Side-chain swaps in a nanobody against egg-white cystatin

Target, egg-white cystatin: ACGLPAPYLQKPNSTAPPGFPRVLDPHDPRVRTAARFGVYRYNNSSNDLFLFRESRITRALVQVVRGLKYMIHVEISRTVCDKRGHSNLDSCDFQKKKKLQQMLRCYFEVWTIPWLHQVHVPVSRC

Starting nanobody: QVQLQESGGGLVQAGGSLRLSCAASGSIDDLDPMGWYRQAPGKQREFVAISVLGATFYAGSVKGRFTISRDNAKNTVYLQMNSLEPEDTAVYYCNVQAGITNYWGQGTQVTVSA

Backbone model:
């Protein structure tokens, strides 16, 4: 796909062909769910003392490619939750002490195959 | 809330055809994906067919014989089942996603006799 998608508020009746990337509202719950998988990958490989959580999704695209590939630009921010604890990230507040605050601008590609119950994060760049 | 009403199951002889329907109702506008799963006695529920953002995917065992389609104006997904085999006997379940919530129908029995 080489063209730009229509404006994000467009509600096309399938104006883009199958397989063409489509812009999603960054506040779409499906986008946040996909971004969270990228966050899990980041936390799993991080040496930080604290878990990070998505703090602001700035842009999201989705493409049908033997499943759904989400292409997400997201800011992730350090939380108060210790990485070694078993914490639900939804309950982890962001750091409030300035010296402990950190935000990273990340790009994730998250590939989901709902009928196989599989999720992969082939691209994670922060 | 989304309510699902399945129809079209029944008894058919091998080689025959059935068409399943699953009508979604409620105050939800963006129903995607929509699909079909089945569960035979003594087996785990298995994927059959799914419609995702205008694309369709099938389990290998039904590809070429089953066709999923949808009518977005009616929020209805269909499963056309041709060349039915006794191995297709199962309870067929509709699955519809609205937002991040998955809804399941109560199931409709398909029985294929030899």

The site on this cysteine protease inhibitor includes strand residues Val62, Val64 and Leu68, helical Pro29 and Arg30, and loops bearing Pro18, Gly19, Arg22, Arg66, Pro114 and Trp115. Numbering is sequential along each chain, with no antibody scheme. Every structure and binding effect here is computed rather than measured. Each candidate is compared with the parent, the best design so far, and replaces it only if predicted to bind better. All swaps are in the nanobody.

1. Leu53, in CDR2, lies against the target's Val62, Val64 and Leu68, and its backbone hydrogen-bonds to Arg22. Would Leu53Val be expected to lose grip? Prediction: yes, its grip loosens. No reliable pose emerges. The shorter, beta-branched valine may fit this hydrophobic patch poorly.

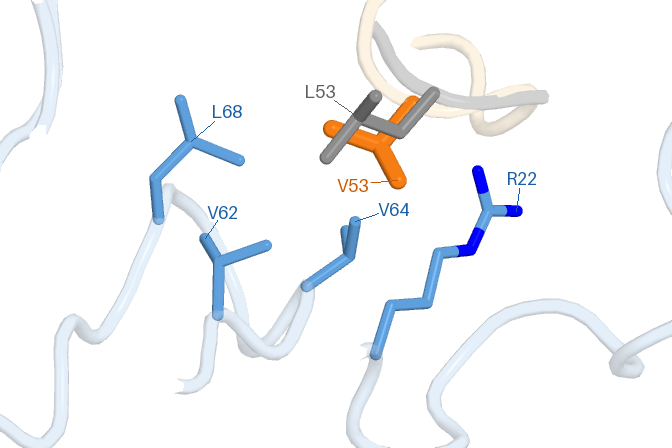
Leu53Val on the parent's pose near target Arg22, Val62, Val64 and Leu68, with the old side chain gray, the new one orange and target residues blue. Here and below, any dashes link polar atoms that lie close in one sampled model; only those that persist from model to model count as bonds in the text.

2. Leu53Arg puts a long, charged side chain in place of the same leucine. Does the modelled nanobody bind more or less avidly? Prediction: less avidly, it seems. Its placement is again uncertain. A positive charge probably sits badly between hydrophobic residues and the target's Arg22.

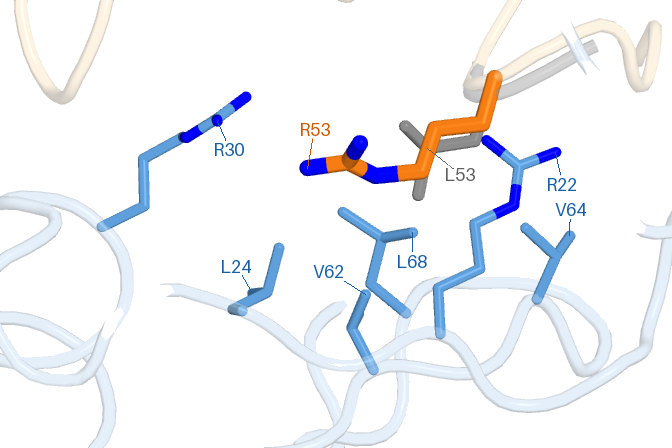
Leu53Arg on the parent's pose near target Arg22, Val62, Val64 and Leu68.

3. Gly99, in CDR3, only grazes the target's Arg30. Does Gly99Arg strengthen predicted binding? Prediction: no, binding stays about the same, and glycine is kept. The pose shifts and Leu53 leaves the target's Leu68, but the new arginine also just grazes Arg30, apparently adding little.

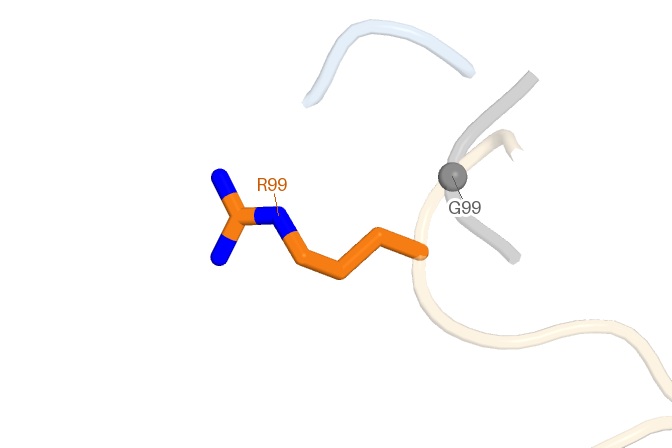
Gly99Arg, with no target residue close enough to be drawn.

4. Leu53Thr places a small polar residue where leucine meets the target's Val62, Val64 and Leu68. Claim: candidate and parent are expected to bind about equally. True or false? Prediction: false; the candidate binds worse. Its pose is unresolved. Threonine shares valine's branched shape and may share its difficulty fitting here.

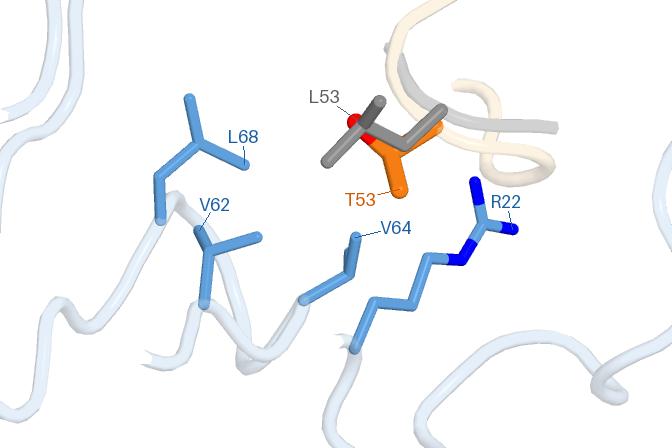
Leu53Thr on the parent's pose near target Arg22, Val62, Val64 and Leu68.

5. Ala55, in CDR2, brushes the target's Val64. What is the net computed effect of Ala55Trp? Prediction: a large gain in binding, making this the parent. Tryptophan rests against Gly19 and Val64, and the pose shifts. In CDR1, Asp29 and Asp30 form salt bridges with the target's Arg30 and Arg22 respectively, and Leu31 reaches its Leu24. Leu53 loses its hydrogen bond and its contact with Leu68. The gain plausibly reflects both added nonpolar surface and the new charge pairing.

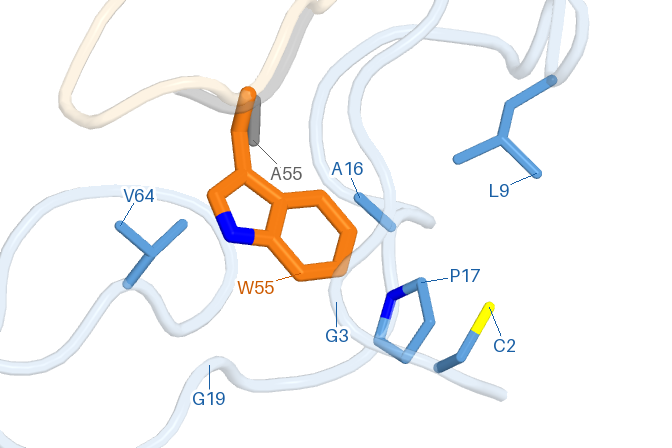
Ala55Trp, with the old binder laid onto the new pose, near target Pro17, Gly19 and Val64.

6. Asn95, in CDR3, has no lasting contact with the target. What verdict would you expect for Asn95Tyr? Prediction: strongly unfavorable; binding falls sharply. No dependable pose remains, so contacts cannot explain the loss. The bulky ring might disturb the loop.

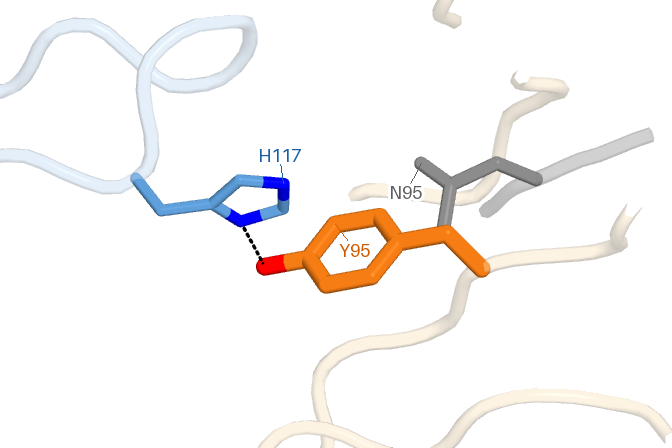
Asn95Tyr near target His117.

7. Trp55 rests against the target's Gly19 and Val64. Would Trp55Ile be expected to lose grip? Prediction: yes, its grip loosens. Isoleucine meets Arg22 and Val64 in a shifted pose. Leu53 regains its hydrogen bond, but the Asp29 and Asp30 salt bridges disappear, as does Leu31's contact with the target's Leu24. In this parent, the larger ring seems to support the pose that pairs those charges.

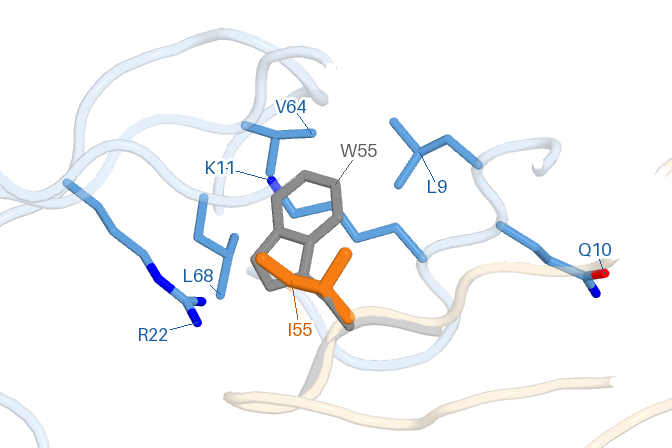
Trp55Ile, with the old binder laid onto the new pose, near target Arg22, Val64 and Leu68.

8. Pro33, in CDR1, sits against the target's Leu68 and Pro114. After Pro33Ile, is modelled binding more or less avid? Prediction: more avid, it seems, and the swap is carried forward. Isoleucine keeps both partners. As the pose shifts, Phe47 reaches the target's Pro7, Trp55 trades Gly19 for Gln10 and Pro18, and Asp30 loses its salt bridge. Isoleucine may fill the nonpolar space better or free the backbone; the contacts do not settle which.

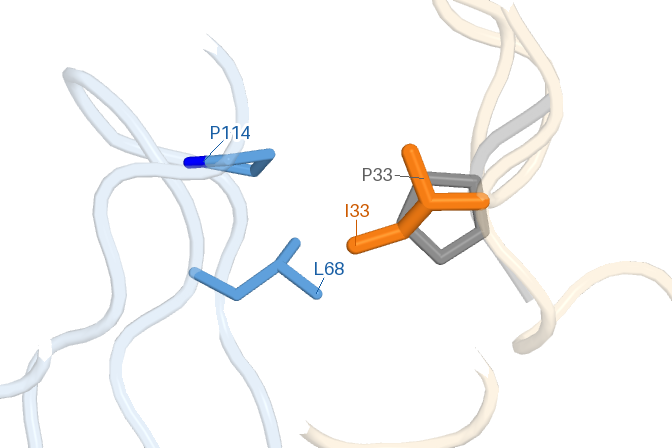
Pro33Ile near target Leu68 and Pro114.

9. Leu53 now lies against the target's Arg22, Val62 and Val64. Does Leu53Gly strengthen predicted binding? Prediction: no, binding gets weaker. Glycine only skims Ser14, Arg22 and Val64. Asp30's salt bridge returns, but Phe47 leaves the target's Pro7 and Tyr58 loses a backbone hydrogen bond to its Tyr8. With Trp55 nearby, leucine's lost packing apparently goes uncompensated.

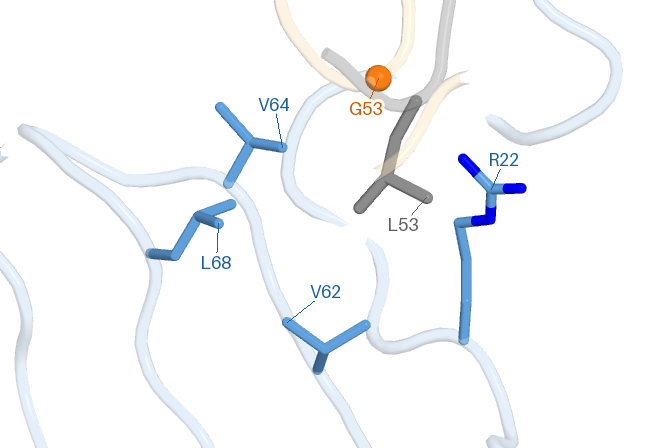
Leu53Gly near target Arg22, Val62, Val64 and Leu68.

10. Leu31Arg/Leu53Trp replaces both the leucine touching the target's Leu24 and Arg30 and the one touching its Arg22, Val62 and Val64. Claim: candidate and parent are expected to bind about equally. True or false? Prediction: false; the candidate binds far worse. No trustworthy pose is found. Repulsion at 31 and crowding at 53 are both plausible, but neither swap can be singled out.

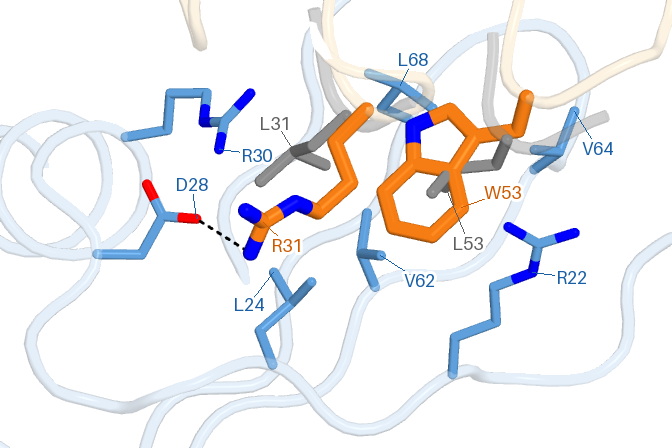
Leu31Arg/Leu53Trp near target Arg22, Leu24, Arg30, Val62 and Val64.

11. Ile50, in CDR2, contacts the target's Pro114 and Trp115. What is the net computed effect of Ile50Gln? Prediction: a large loss in binding. Glutamine makes only glancing contact with either. A polar amide is probably a poor partner for these largely nonpolar rings.

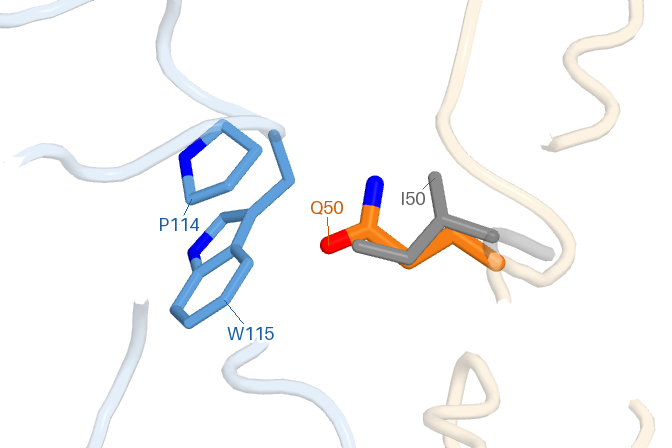
Ile50Gln near target Pro114 and Trp115.

12. Leu53Lys introduces a charge where leucine touches the target's Arg22, Val62 and Val64. What verdict would you expect? Prediction: strongly unfavorable; binding drops steeply. Lysine retains Val64 but comes close to the like-charged Arg22. The pose shifts, restoring Asp30's salt bridge but separating Tyr37 and Ile50 from the target's Pro114. Repulsion is a likely cause, consistent with the arginine swap here.

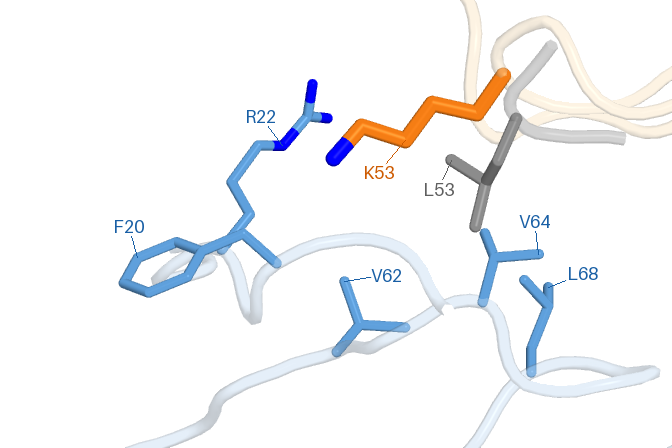
Leu53Lys near target Arg22, Val62, Val64 and Leu68.

13. Ile50Val trims a carbon from the side chain touching the target's Pro114 and Trp115. Would it be expected to lose grip? Prediction: no, its grip tightens, and it becomes the parent. Valine keeps only Trp115. In the shifted pose, Ile33 trades the target's Leu68 for Trp115, Leu31 gains Val62, and Asp30 pairs with Arg22 again, though Tyr37 loses its hydrogen bond to Pro114's backbone. Unlike glutamine, valine stays hydrophobic, and its smaller size may let its neighbors settle better.

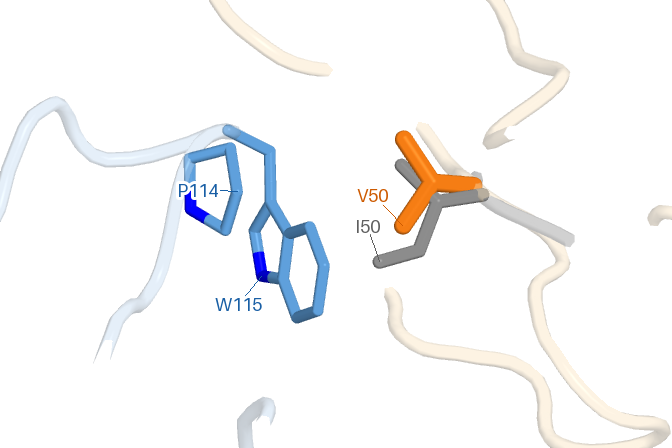
Ile50Val near target Pro114 and Trp115.

14. Leu53 now touches the target's Arg22 and Val64, and Trp55 its Gly19 and Val64. After Leu53Gly/Trp55Ile, is modelled binding more or less avid? Prediction: more avid, it seems, and both swaps are kept. Isoleucine nestles against Pro18 and Val64, while glycine skims those residues and Arg22. Leu31's side chain moves from the target's Arg30 to Arg22, and Val52 from Leu68 to Val64. Each swap alone weakened predicted binding in an earlier parent. Together they may let the loop reseat, though the changed background, including Val50, could also matter.

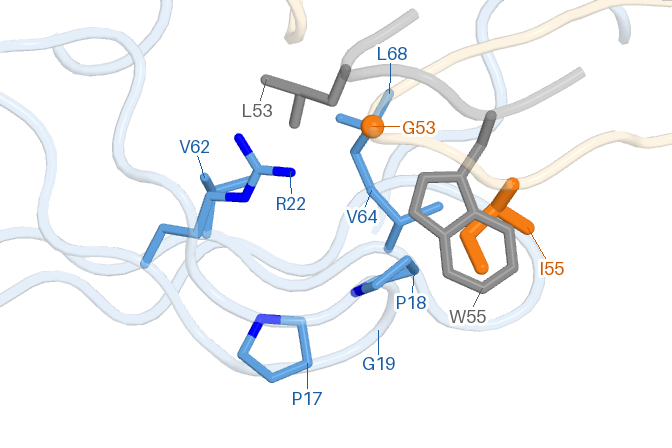
Leu53Gly/Trp55Ile near target Pro18, Gly19, Arg22 and Val64.

15. Leu31 lies against the target's Arg22 and Val62, with a backbone hydrogen bond to Arg30. Does Leu31Ala strengthen predicted binding? Prediction: no, binding gets much weaker. The hydrogen bond survives, but the side-chain contacts vanish. Alanine is presumably too short to cover Val62 and the aliphatic stem of Arg22.

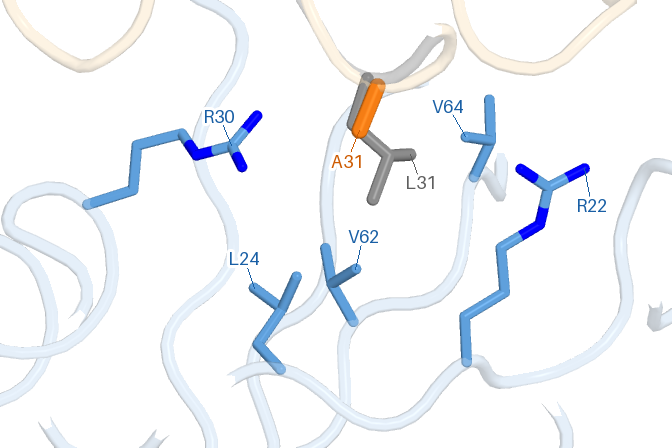
Leu31Ala near target Arg22, Arg30 and Val62.

16. Phe57, in CDR2, spans the target's Val64, Arg66 and Trp115. Claim: Phe57Asn and the parent are expected to bind about equally. True or false? Prediction: false; the candidate binds worse. Asparagine merely brushes Trp115, and Val52 also loses the target's Val64. A small polar group seems unable to replace the ring's broad surface.

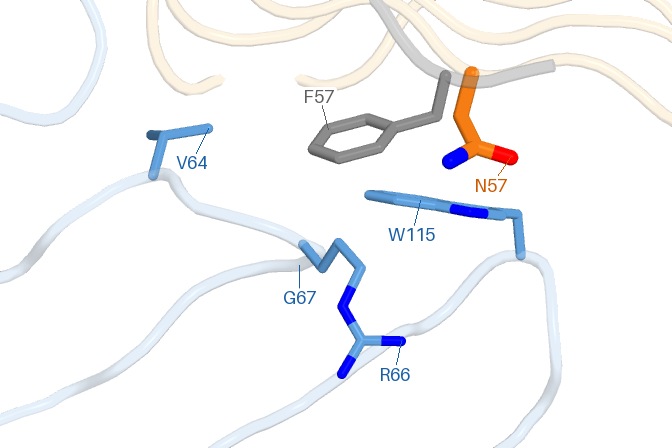
Phe57Asn near target Val64, Arg66 and Trp115.

17. Val52, in CDR2, touches the target's Val64 and Trp115. What is the net computed effect of Val52Phe? Prediction: a large loss in binding. Phenylalanine additionally reaches Gly67 and Leu68, but Leu31 comes away from the target's Val62 and Phe57 from Val64. The ring probably crowds its neighbors, so wider contact at one position need not mean a better fit.

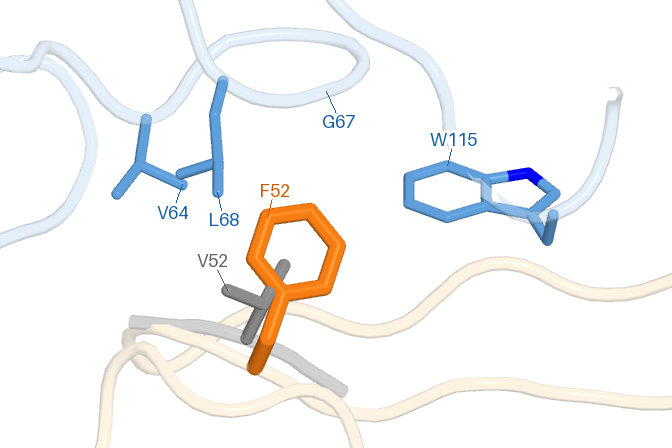
Val52Phe near target Val64, Gly67, Leu68 and Trp115.

18. Phe57Glu puts an acid in place of the ring spanning the target's Val64, Arg66 and Trp115. What verdict would you expect? Prediction: unfavorable; binding goes down. Glutamate touches Arg66 and Trp115 but loses Val64, and no salt bridge appears. As with asparagine, the missing hydrophobic coverage is the likely cost.

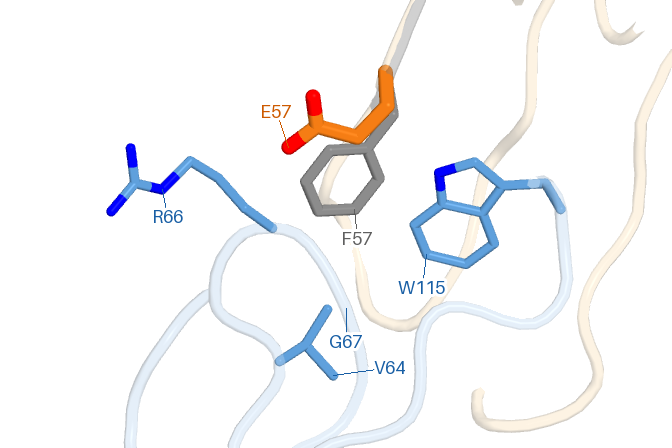
Phe57Glu near target Val64, Arg66 and Trp115.

The best design is candidate 14, which differs from the start by Pro33Ile/Ile50Val/Leu53Gly/Ala55Ile. It has a confidently modelled interface and is predicted to bind far better than the starting nanobody.

Final nanobody: QVQLQESGGGLVQAGGSLRLSCAASGSIDDLDIMGWYRQAPGKQREFVAVSVGGITFYAGSVKGRFTISRDNAKNTVYLQMNSLEPEDTAVYYCNVQAGITNYWGQGTQVTVSA

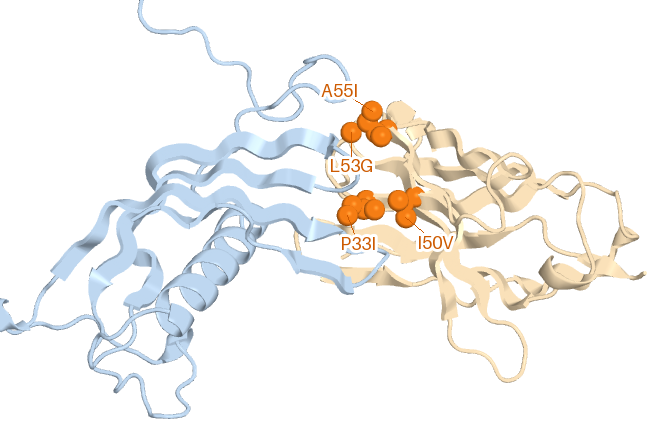
The final complex, with the target pale blue, the nanobody pale orange and side chains that differ from the start as orange spheres.

For this target, the predictions favor a closely fitted hydrophobic surface with an acidic edge. The target's Trp115 is surrounded by the nanobody's Ile33, Tyr37, Phe47, Val50, Val52 and Phe57, and its Val64 by Val52, Ile55 and Phe57. Valine suits positions 50 and 52, isoleucine 33, and an aromatic ring 57, while 31 calls for leucine's reach toward the target's Val62 and Arg22. At the edge, the nanobody's Asp29 and Asp32 pair with Arg30 and its Asp30 with Arg22, though these acids are never themselves swapped.

Positions 53 and 55 are best chosen together: the predictions favor leucine with tryptophan in earlier parents, and glycine with isoleucine in the final setting. They disfavor positive charge at 53 (as well as valine or threonine there in the starting design), polar side chains at 50 or 57, alanine at 31, and bulky rings at 52 or 95.